Researcher: The target is protein E6 from Taupapillomavirus 1: MAKPMRIRSLCEETGSTASSILISCIFCLKLLTEEEKLLFDRKFLSLVWRGDSPFGICERCCWQRAQLDCILNRDCCLEADGVQALFQRPLCSLIVRCMCCLRPLSLEEKNWCAATGQTFMLVRRHWRSTCPTCLASL

The starting antibody Fv, numbered sequentially along each chain, is: VH: EVQLVESGAEVKKPGASVKVSCKASGYTSTNALVTWVRQAPGQGLEWMGWILFNNGGTNYAQRLQGRVTMTTDTSTSTAYMELRSLRSDDTAVYYCARYSDDDFRDGEYYGPPWGQGTLVTVSS VL: DIQMTQSPSSLSASVGDRVTITCRASQSVINFLNWYQQKPGKAPKLLISAIKGLASGVPSRFSGSGSGTDFTLTISSLQPDDFATYYCQQDYSSAWTFGQGTKLEIK

The predicted pose of the binder on its target:
């Protein structure tokens, strides 16, 4: 049987709750808080399995590693019109994650980024921009 | 743990060139960015540019365009910075710093390692 | 290029004081704002990455906060080891920039 990729699915398989299940960050090895476990699933991130042990990513590691990843692996920066023209795909067909928190952007959020002139950054062949929540809280 | 060792201090006359080396010891990833930063006596930090170790891509500070060249030698894990047409206001300590995913140890980020600095003195 | 302006340029404080250093960017740098500490004769050392991400080995009395143009480094209770020069630095644009520095001296 394939190992679950979501914390919620793992909870269902084991009869656990988000508060009771123990998930360590793959990077810092600290336990995720209940809120971090819920955010992990809401971000559509996938569990990494080391043997029978599941790992996620905590918010601190997510924040720091996302920034370094953009510095080391940035391919280009474009505005939304440039992205659509160069790659011949509409924004609705592109998966775009926040460069700060890695949460996937909804179509409304991608359109907001385009309307406000936010940068679209190509990192490791995947698109990043800035979600309104991170931008507002910056 | 990665350590960066820079070449020794140099004294140069105006109009000359200087080439500072920055060698990484220990295991290093080829996915790395080396930046060069200088500091004139009693002054703040001035960014000079960076170079990507994998492909040699560079970006230089606008004030130094045309006078600076950064290169790498992946076989020796060494980065180089050459500054040409030296002037007296190029007198500074020249630092290198190396950014890489390898700078995470036991899941903790310690930041980039820095070289010890190379004093370059430009005087007539 | 993105200009980074620090305030104050120098500061005298006593052990135990709460210290605040500010940094302003000429345009938004999103979360690409870092803080460095430098002691005389030494290379800079990263304290904080991405506004608020404390580097490992950095004491918890250091904290960072801010928005896309206005940023703050705070030392909650100053210790003797904290007397140094502090720099903010942006790496949002391809051309990186440092603030002019803030020298923190013992009163």
């Amino acid at each position: 049987m394939a190992k679950p990729m979501r914390i919620r699915s793992l909870c269902e398989e084991t009869g656990s709750t988000a508060s009771s299940i123990l998930i360590s960050c793959i990077f810092c090895l600290k336990l995720l808080t209940e809120e971090e476990k819920l955010l992990f699933d809401r971000k559509f991130l996938s569990l990494v399995w080391r043997g029978d042990s599941p790992f996620g990513i905590c918010e601190r590691c997510c924040w720091q590693r996302a920034q370094l990843d953009c510095i080391l692996n940035r391919d280009c920066c474009l505005e939304a019109d440039g992205v659509q023209a160069l790659f011949q795909r509409p924004l609705c067909s592109l998966i775009v994650r926040c460069m700060c928190c890695l949460r996937p952007l909804s179509l409304e959020e991608k359109n907001w980024c385009a309307a406000t002139g936010q940068t679209f950054m190509l990192v490791r062949r995947h698109w990043r921009s800035t979600c309104p929540t991170c931008l507002a809280s910056l | 743990e990665v350590q960066l060792v820079e070449s020794g201090a140099e004294v140069k006359k105006p109009g000359a060139s200087v080439k500072v080396s920055c060698k990484a010891s220990g295991y290093t990833s080829t996915n790395a960015l080396v930046t060069w930063v200088r500091q004139a006596p009693g002054q703040g930090l001035e960014w000079m540019g960076w170079i990507l170790f994998n492909n040699g891509g560079t970006n230089y500070a606008q004030r130094l365009q045309g006078r600076v060249t950064m290169t790498t030698d992946t076989s020796t894990s060494t980065a180089y910075m050459e500054l040409r047409s030296l002037r007296s206001d190029d007198t500074a300590v020249y630092y290198c710093a190396r950014y890489s995913d390898d700078d995470f140890r036991d899941g903790e980020y310690y930041g980039p390692p820095w070289g010890q600095g190379t004093l370059v003195t430009v005087s007539s | 290029d993105i200009q980074m302006t620090q305030s104050p340029s120098s500061l005298s404080a006593s052990v135990g004081d709460r210290v605040t250093i500010t940094c302003r960017a000429s345009q938004s740098v999103i979360n690409f704002l870092n803080w460095y500490q430098q002691k005389p004769g030494k290379a800079p050392k990263l304290l904080i990455s991405a506004i608020k991400g404390l580097a490992s080995g950095v004491p918890s009395r250091f904290s960072g906060s801010g928005s896309g143009t206005d940023f703050t480094l705070t030392i909650s209770s100053l210790q003797p080891d904290d007397f140094a020069t502090y720099y903010c630095q942006q790496d949002y644009s391809s051309a990186w920039t440092f603030g002019q520095g803030t020298k923190l001296e013992i009163k």

Modeller: All structures and outcomes here are computational predictions, and none comes from an assay.

Researcher: What does the light-chain replacement S49F do?

Modeller: It ranks far worse than the starting design, which remains the incumbent. S49 is a framework residue that just grazes target Q64 and Q67. With phenylalanine there, the complex has no reliable predicted arrangement. A plausible inference is that the ring needs more room than this spot offers.

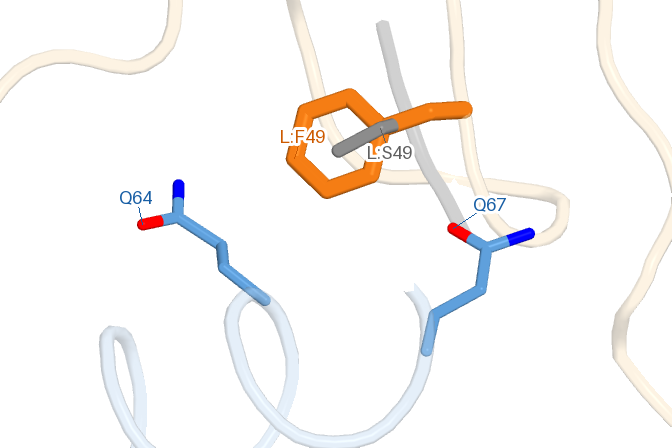
Light-chain S49F near target Q64 and Q67, with the old side chain gray, the new one orange and target residues blue. The close-ups each come from a single predicted structure, whose polar contacts are dashed; the discussion ignores those that don't recur across predictions.

Researcher: How about heavy-chain D101T, F104L and G107R with light-chain A50I?

Modeller: That mutant ranks far worse. In the incumbent's CDR-H3, D101 forms a salt bridge with target R124, F104 rests on target R65 and L68, and G107 makes a backbone hydrogen bond with target F27. Light-chain A50 lies against target W63 and Q67. The mutant cannot be placed with confidence, and no single replacement can be blamed.

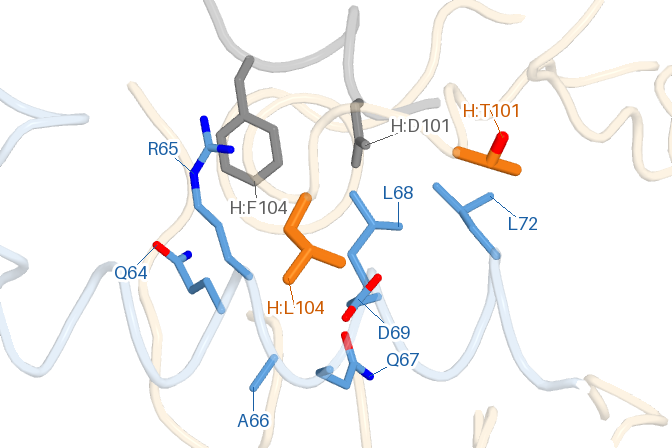
Heavy-chain D101T and F104L, overlaid on the incumbent's pose, near target R65, L68 and L72.

Researcher: And heavy-chain L33I with light-chain N31S?

Modeller: The pair ranks worse. In CDR-H1, isoleucine packs against target I71 and L72, which leucine only brushes. In CDR-L1, however, serine gives up the asparagine's packing on target W63 and C100. That loss may outweigh the gain, though the two effects are not separated.

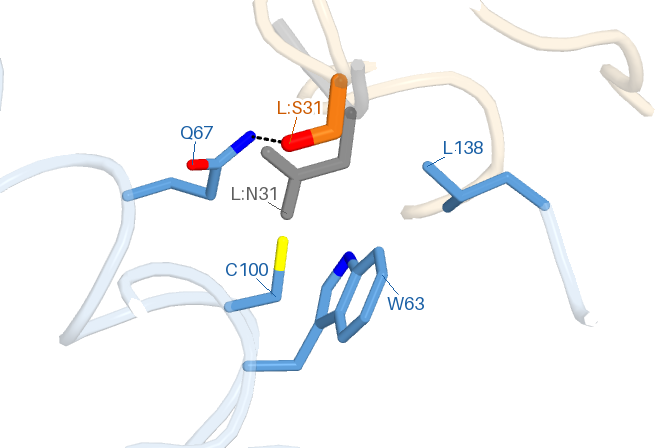
Light-chain N31S beside target W63, Q67, C100 and L138.

Researcher: What happens with light-chain A50L alone?

Modeller: It ranks far worse, with no dependable binding geometry. In CDR-L2, A50 fits against target W63 and Q67 while its backbone hydrogen-bonds to W63. Such a close approach probably leaves little space for a branched side chain, which would also fit the earlier mutant containing isoleucine here.

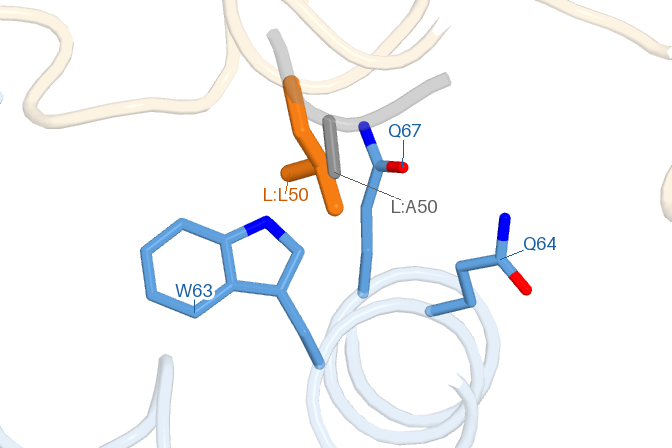
Light-chain A50L beside target W63, Q64 and Q67.

Researcher: Suppose heavy-chain Y109I is combined with light-chain N34D, S93R and W96I?

Modeller: The combination ranks far worse. Heavy-chain Y109 and light-chain S93 make only glancing contacts, but light-chain N34 hydrogen-bonds to target Q67 and light-chain W96 covers target I71. Shrinking that tryptophan or putting arginine near target R74 could each be costly, but the mutant's placement is too uncertain to tell.

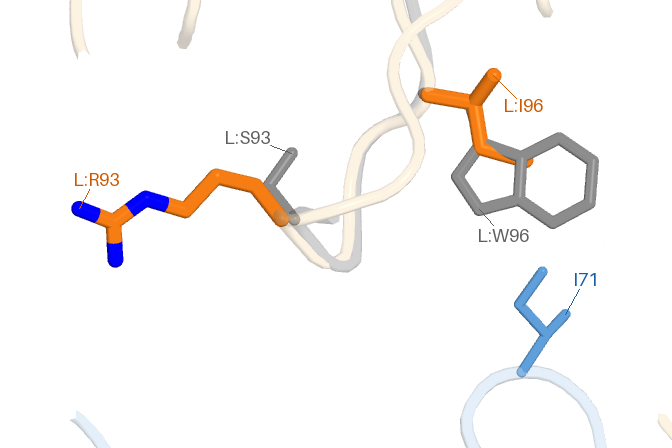
Light-chain S93R and W96I, overlaid on the incumbent's pose, with target I71.

Researcher: What about light-chain N31F?

Modeller: This ranks better and becomes the incumbent. Asparagine packs against target W63 and C100, and phenylalanine extends that to target A66, Q67 and M99. The backbone of light-chain A50 also gains a hydrogen bond to target Q67. The patch is largely nonpolar, so a broad aromatic face probably suits it more than a small amide.

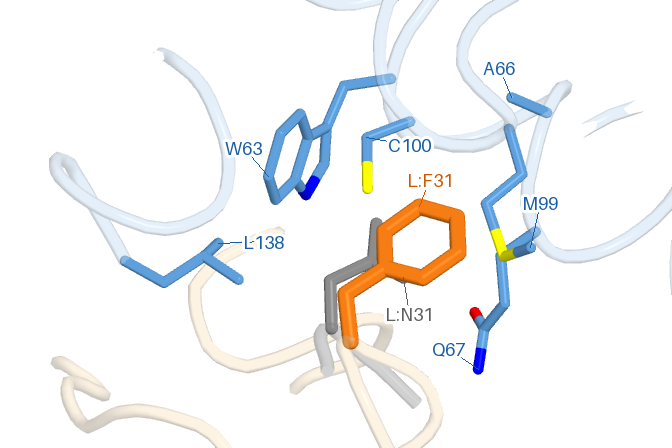
Light-chain N31F among target W63, A66, Q67, M99 and C100.

Researcher: And light-chain F31V at the same position?

Modeller: Valine ranks worse, so F31 stays. Of the ring's packing partners it keeps only target C100, and neighbouring light-chain F32 loses its packing on target I71. A new salt bridge from heavy-chain D101 to target R65 does not compensate. Being hydrophobic seems insufficient without the reach to span the patch.

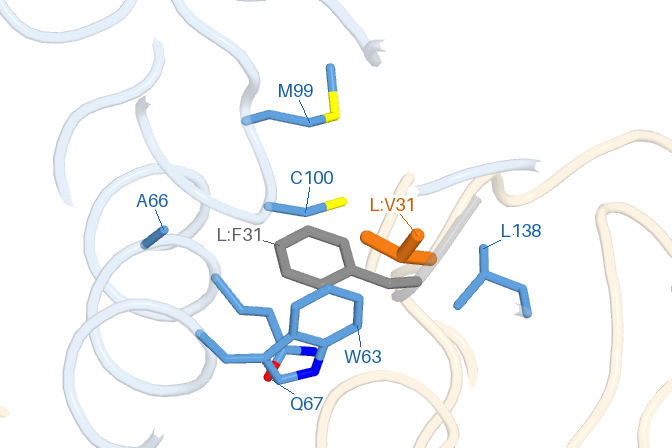
Light-chain F31V among target W63, A66, Q67, M99 and C100.

Researcher: How does heavy-chain L52R fare with light-chain G53F?

Modeller: Together they rank better, and both are carried forward. In CDR-H2, leucine scarcely reaches target L72, whereas arginine hydrogen-bonds to the backbone of target I71, L72 and R74. Carbonyls exposed at a helix end are natural partners for arginine. In CDR-L2, phenylalanine turns slight contact with target Q64 into packing along target E59, R60, W63 and Q64. Heavy-chain G107 and light-chain A50 lose backbone hydrogen bonds to target F27 and W63, respectively. Either replacement, or both, could account for the gain.

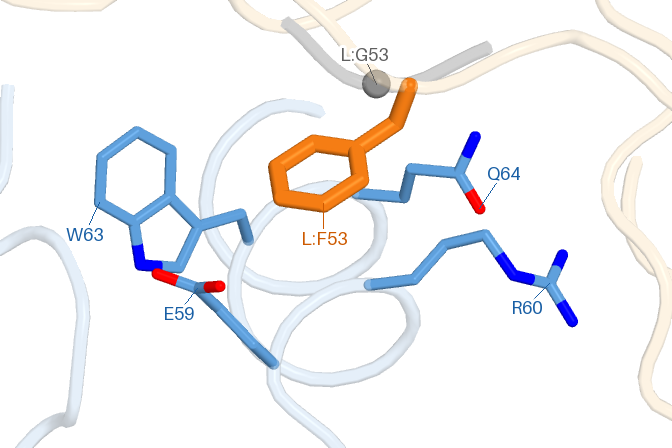
Light-chain G53F beside target E59, R60, W63 and Q64.

Researcher: What does light-chain I30T do?

Modeller: It ranks better, giving a new incumbent. Isoleucine packs on target M99, while threonine merely brushes target T119, so its own contacts do not explain the result. Nearby, light-chain F31 and K52 gain packing on target L138, and K52 hydrogen-bonds to the backbone of target S137, although F31 slips off target A66 and C100. The loops may simply settle differently.

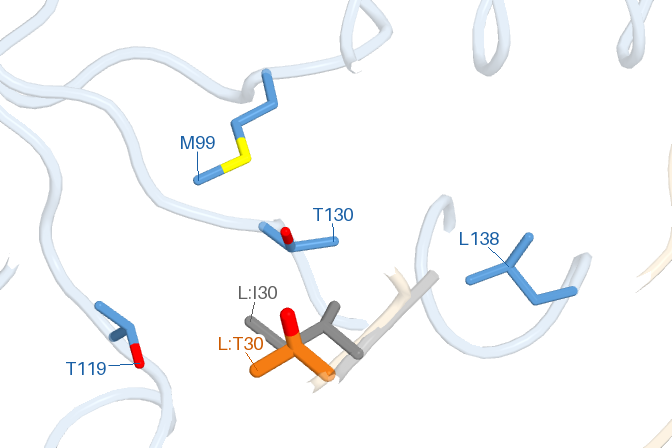
Light-chain I30T near target M99, T119, T130 and L138.

Researcher: And heavy-chain F104W with heavy-chain E108K?

Modeller: This mutant ranks worse. Where phenylalanine lies on target Q64, R65 and L68, tryptophan shifts to target F27, C61 and Q64. E108 forms salt bridges with target K30 and R60, and lysine loses them, only skimming target F27. Reversing the charge beside basic residues is a plausible cost, but the pair does not isolate it.

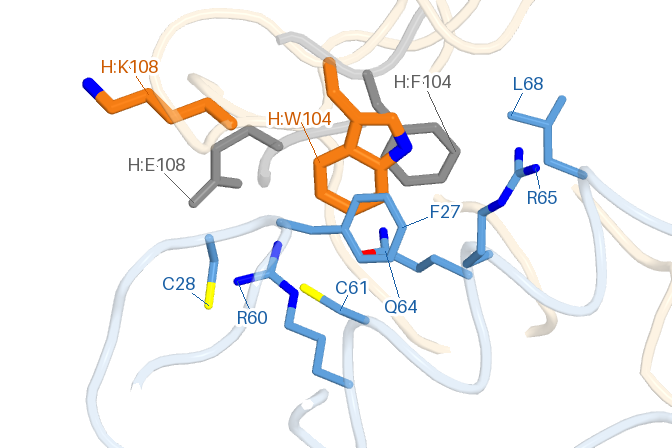
Heavy-chain F104W and E108K near target F27, R60, C61, Q64, R65 and L68.

Researcher: What about heavy-chain R52K and Y99Q with light-chain F31K and L54V?

Modeller: They rank far worse. Heavy-chain K52 keeps a hydrogen bond to the backbone of target L72 but loses those to I71 and R74. Heavy-chain Q99 gives up the tyrosine's packing on target L68 and I71. Light-chain K31 still lies on target W63 and Q67 but leaves M99 and L138, and light-chain V54 keeps the backbone bond to target R60 while losing the one to Q64. Several contacts thin at once, so the cost may be shared.

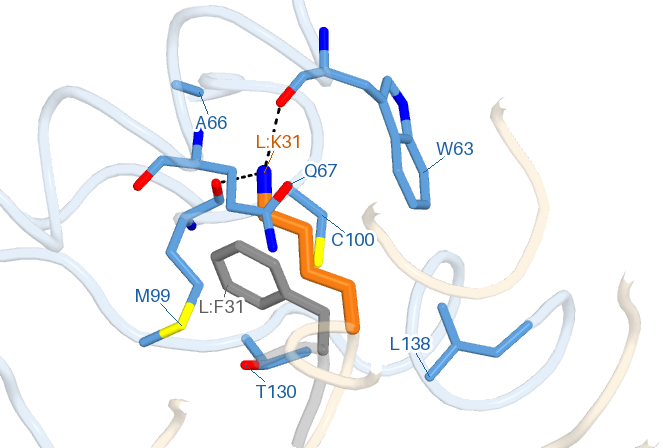
Light-chain F31K near target W63, Q67, M99, C100 and L138.

Researcher: How does heavy-chain L33R do?

Modeller: It ranks far worse. Leucine lightly touches target I71 and L72. Arginine gains a hydrogen bond to the backbone of I71 but brings positive charge close to target R74. Heavy-chain R52 loses its own bond to that I71 backbone, and heavy-chain Y99 loses its packing on I71. Repulsion and competition between the arginines are likely explanations.

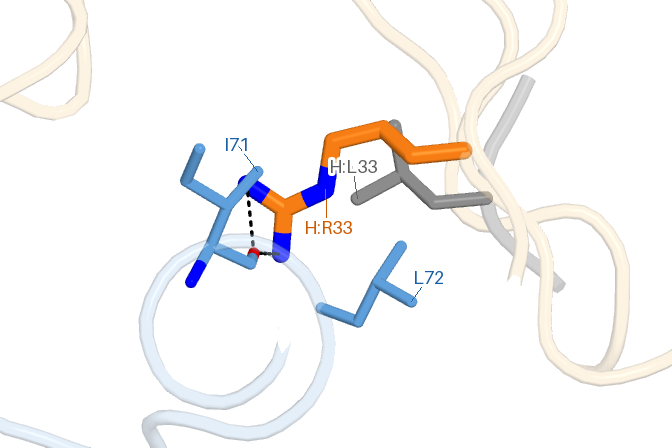
Heavy-chain L33R beside target I71 and L72.

Researcher: What about heavy-chain F104W on its own?

Modeller: Alone it ranks worse. Tryptophan covers the same target Q64, R65 and L68 as phenylalanine. Meanwhile heavy-chain Y99 comes off target I71, and light-chain K52 loses its contacts with target S137 and L138. In this setting the larger ring may disturb the fit without finding new partners.

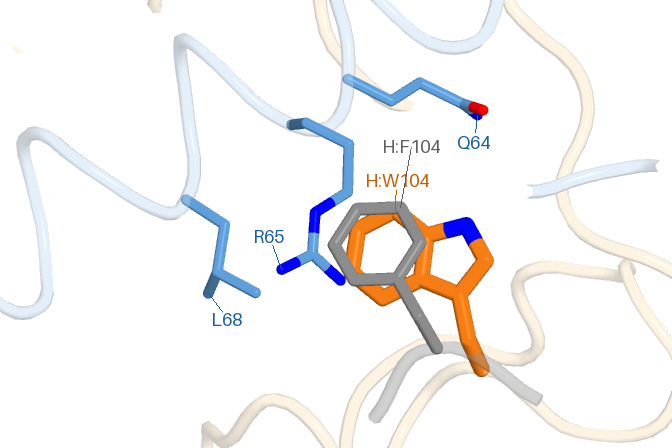
Heavy-chain F104W beside target Q64, R65 and L68.

Researcher: And heavy-chain F104Q with light-chain T30D, N34H and I51P?

Modeller: Far worse is how that set ranks. Heavy-chain Q104 gives up the ring's packing, and light-chain H34 loses the hydrogen bond to target Q67. Light-chain D30 gains a hydrogen bond to target T130, while light-chain position 51 has no lasting contact before or after. Heavy-chain Y99 also leaves target L68 and I71. The losses along this helix probably dominate, though none is isolated.

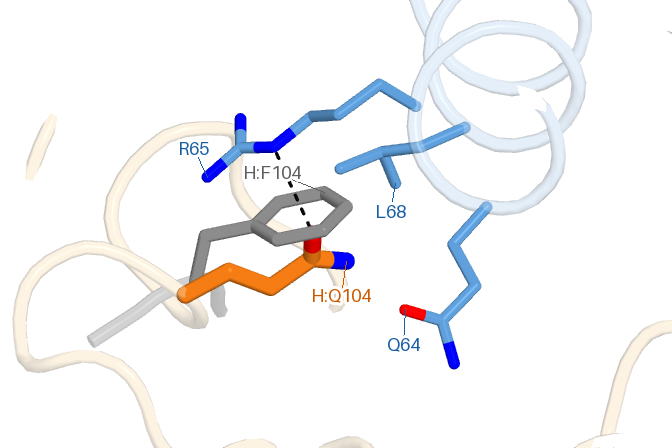
Heavy-chain F104Q beside target Q64, R65 and L68.

Researcher: What does heavy-chain N31D change?

Modeller: It ranks about level, and the incumbent stands. Asparagine hydrogen-bonds to target N73, whereas aspartate just grazes target L72, and heavy-chain Y99 loses its packing on target I71. That suggests the bond to N73 contributes little to predicted binding.

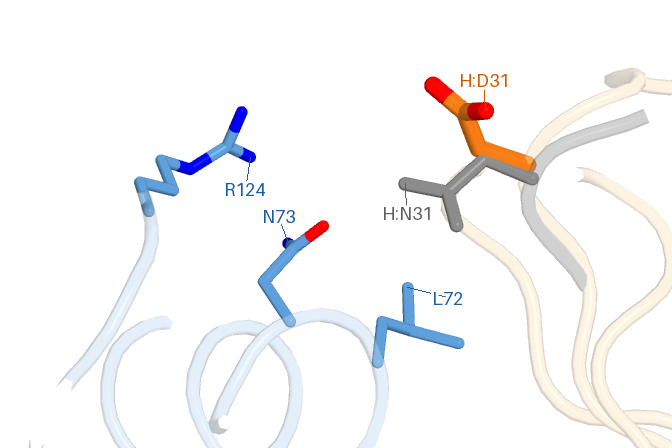
Heavy-chain N31D near target L72, N73 and R124.

Researcher: How about heavy-chain G57N and F104W with light-chain A55P and D91T?

Modeller: This mutant ranks better and takes over as incumbent. Heavy-chain W104 now packs on target F27, C28, C61 and Q64 and hydrogen-bonds to Q64, as does heavy-chain Y109. Heavy-chain D101 gains a salt bridge to target R65, though heavy-chain E108 loses its bridges. Light-chain T91 drops the aspartate's hydrogen bond to target Q67 but retains packing on target I71 and a backbone bond to target R74. Neither heavy-chain N57 nor light-chain P55 makes steady contact. Since F104W alone ranks worse, the accompanying replacements matter, perhaps by letting the ring settle differently.

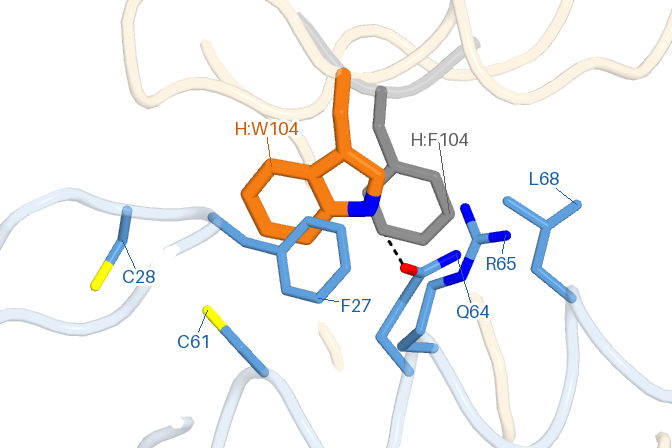
Heavy-chain F104W among target F27, C28, C61, Q64, R65 and L68.

Researcher: And light-chain A50Q?

Modeller: It ranks worse. Glutamine hydrogen-bonds to the backbone of target W63 and Q67 but loses the alanine's packing on W63. Heavy-chain W104 and Y109 both lose their hydrogen bonds to target Q64, despite some added packing elsewhere. As with leucine, the extra bulk seems hard to accommodate.

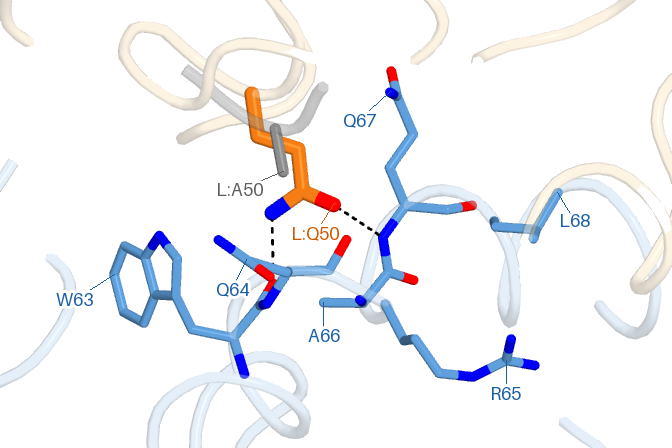
Light-chain A50Q beside target W63, Q64 and Q67.

Researcher: Which design comes out best overall?

Modeller: The incumbent carrying heavy-chain L52R, G57N and F104W with light-chain I30T, N31F, G53F, A55P and D91T. It ranks far better than the start, and its predicted interface is confident. Its sequence is: VH: EVQLVESGAEVKKPGASVKVSCKASGYTSTNALVTWVRQAPGQGLEWMGWIRFNNGNTNYAQRLQGRVTMTTDTSTSTAYMELRSLRSDDTAVYYCARYSDDDWRDGEYYGPPWGQGTLVTVSS VL: DIQMTQSPSSLSASVGDRVTITCRASQSVTFFLNWYQQKPGKAPKLLISAIKFLPSGVPSRFSGSGSGTDFTLTISSLQPDDFATYYCQQTYSSAWTFGQGTKLEIK

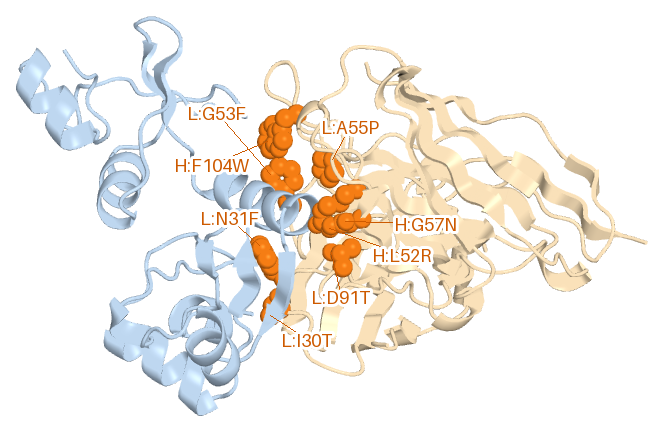
The whole final complex, with the target pale blue, the binder pale orange and side chains that differ from the start as orange spheres.

Researcher: What does this target want from a binder?

Modeller: The predictions favor aromatic cover along the target helix from R60 to N73. The clearest case is phenylalanine at light-chain 31, spanning target W63, A66, Q67, M99 and C100. Light-chain F32 packs on target Q67, C70 and M121, F53 on target R60 and Q64, and W96 on target I71. Heavy-chain 104 appears to suit an aromatic too, with tryptophan favored only alongside other replacements.

Polar groups complete the modelled interface. Heavy-chain R52 bonds to the target backbone at the helix end, and heavy-chain D101 pairs with target R65. Light-chain N34 and S49 hydrogen-bond to target Q67, while the backbones of light-chain T91 and Y92 engage target R74. Most of these roles rest on contacts or combined replacements, so they are less certain.

The predictions favor keeping light-chain 49 and 50 small, and they disfavor shrinking light-chain F31 or placing arginine at heavy-chain 33 near target R74. A new hydrogen bond is not enough when it comes at the expense of its neighbours' contacts.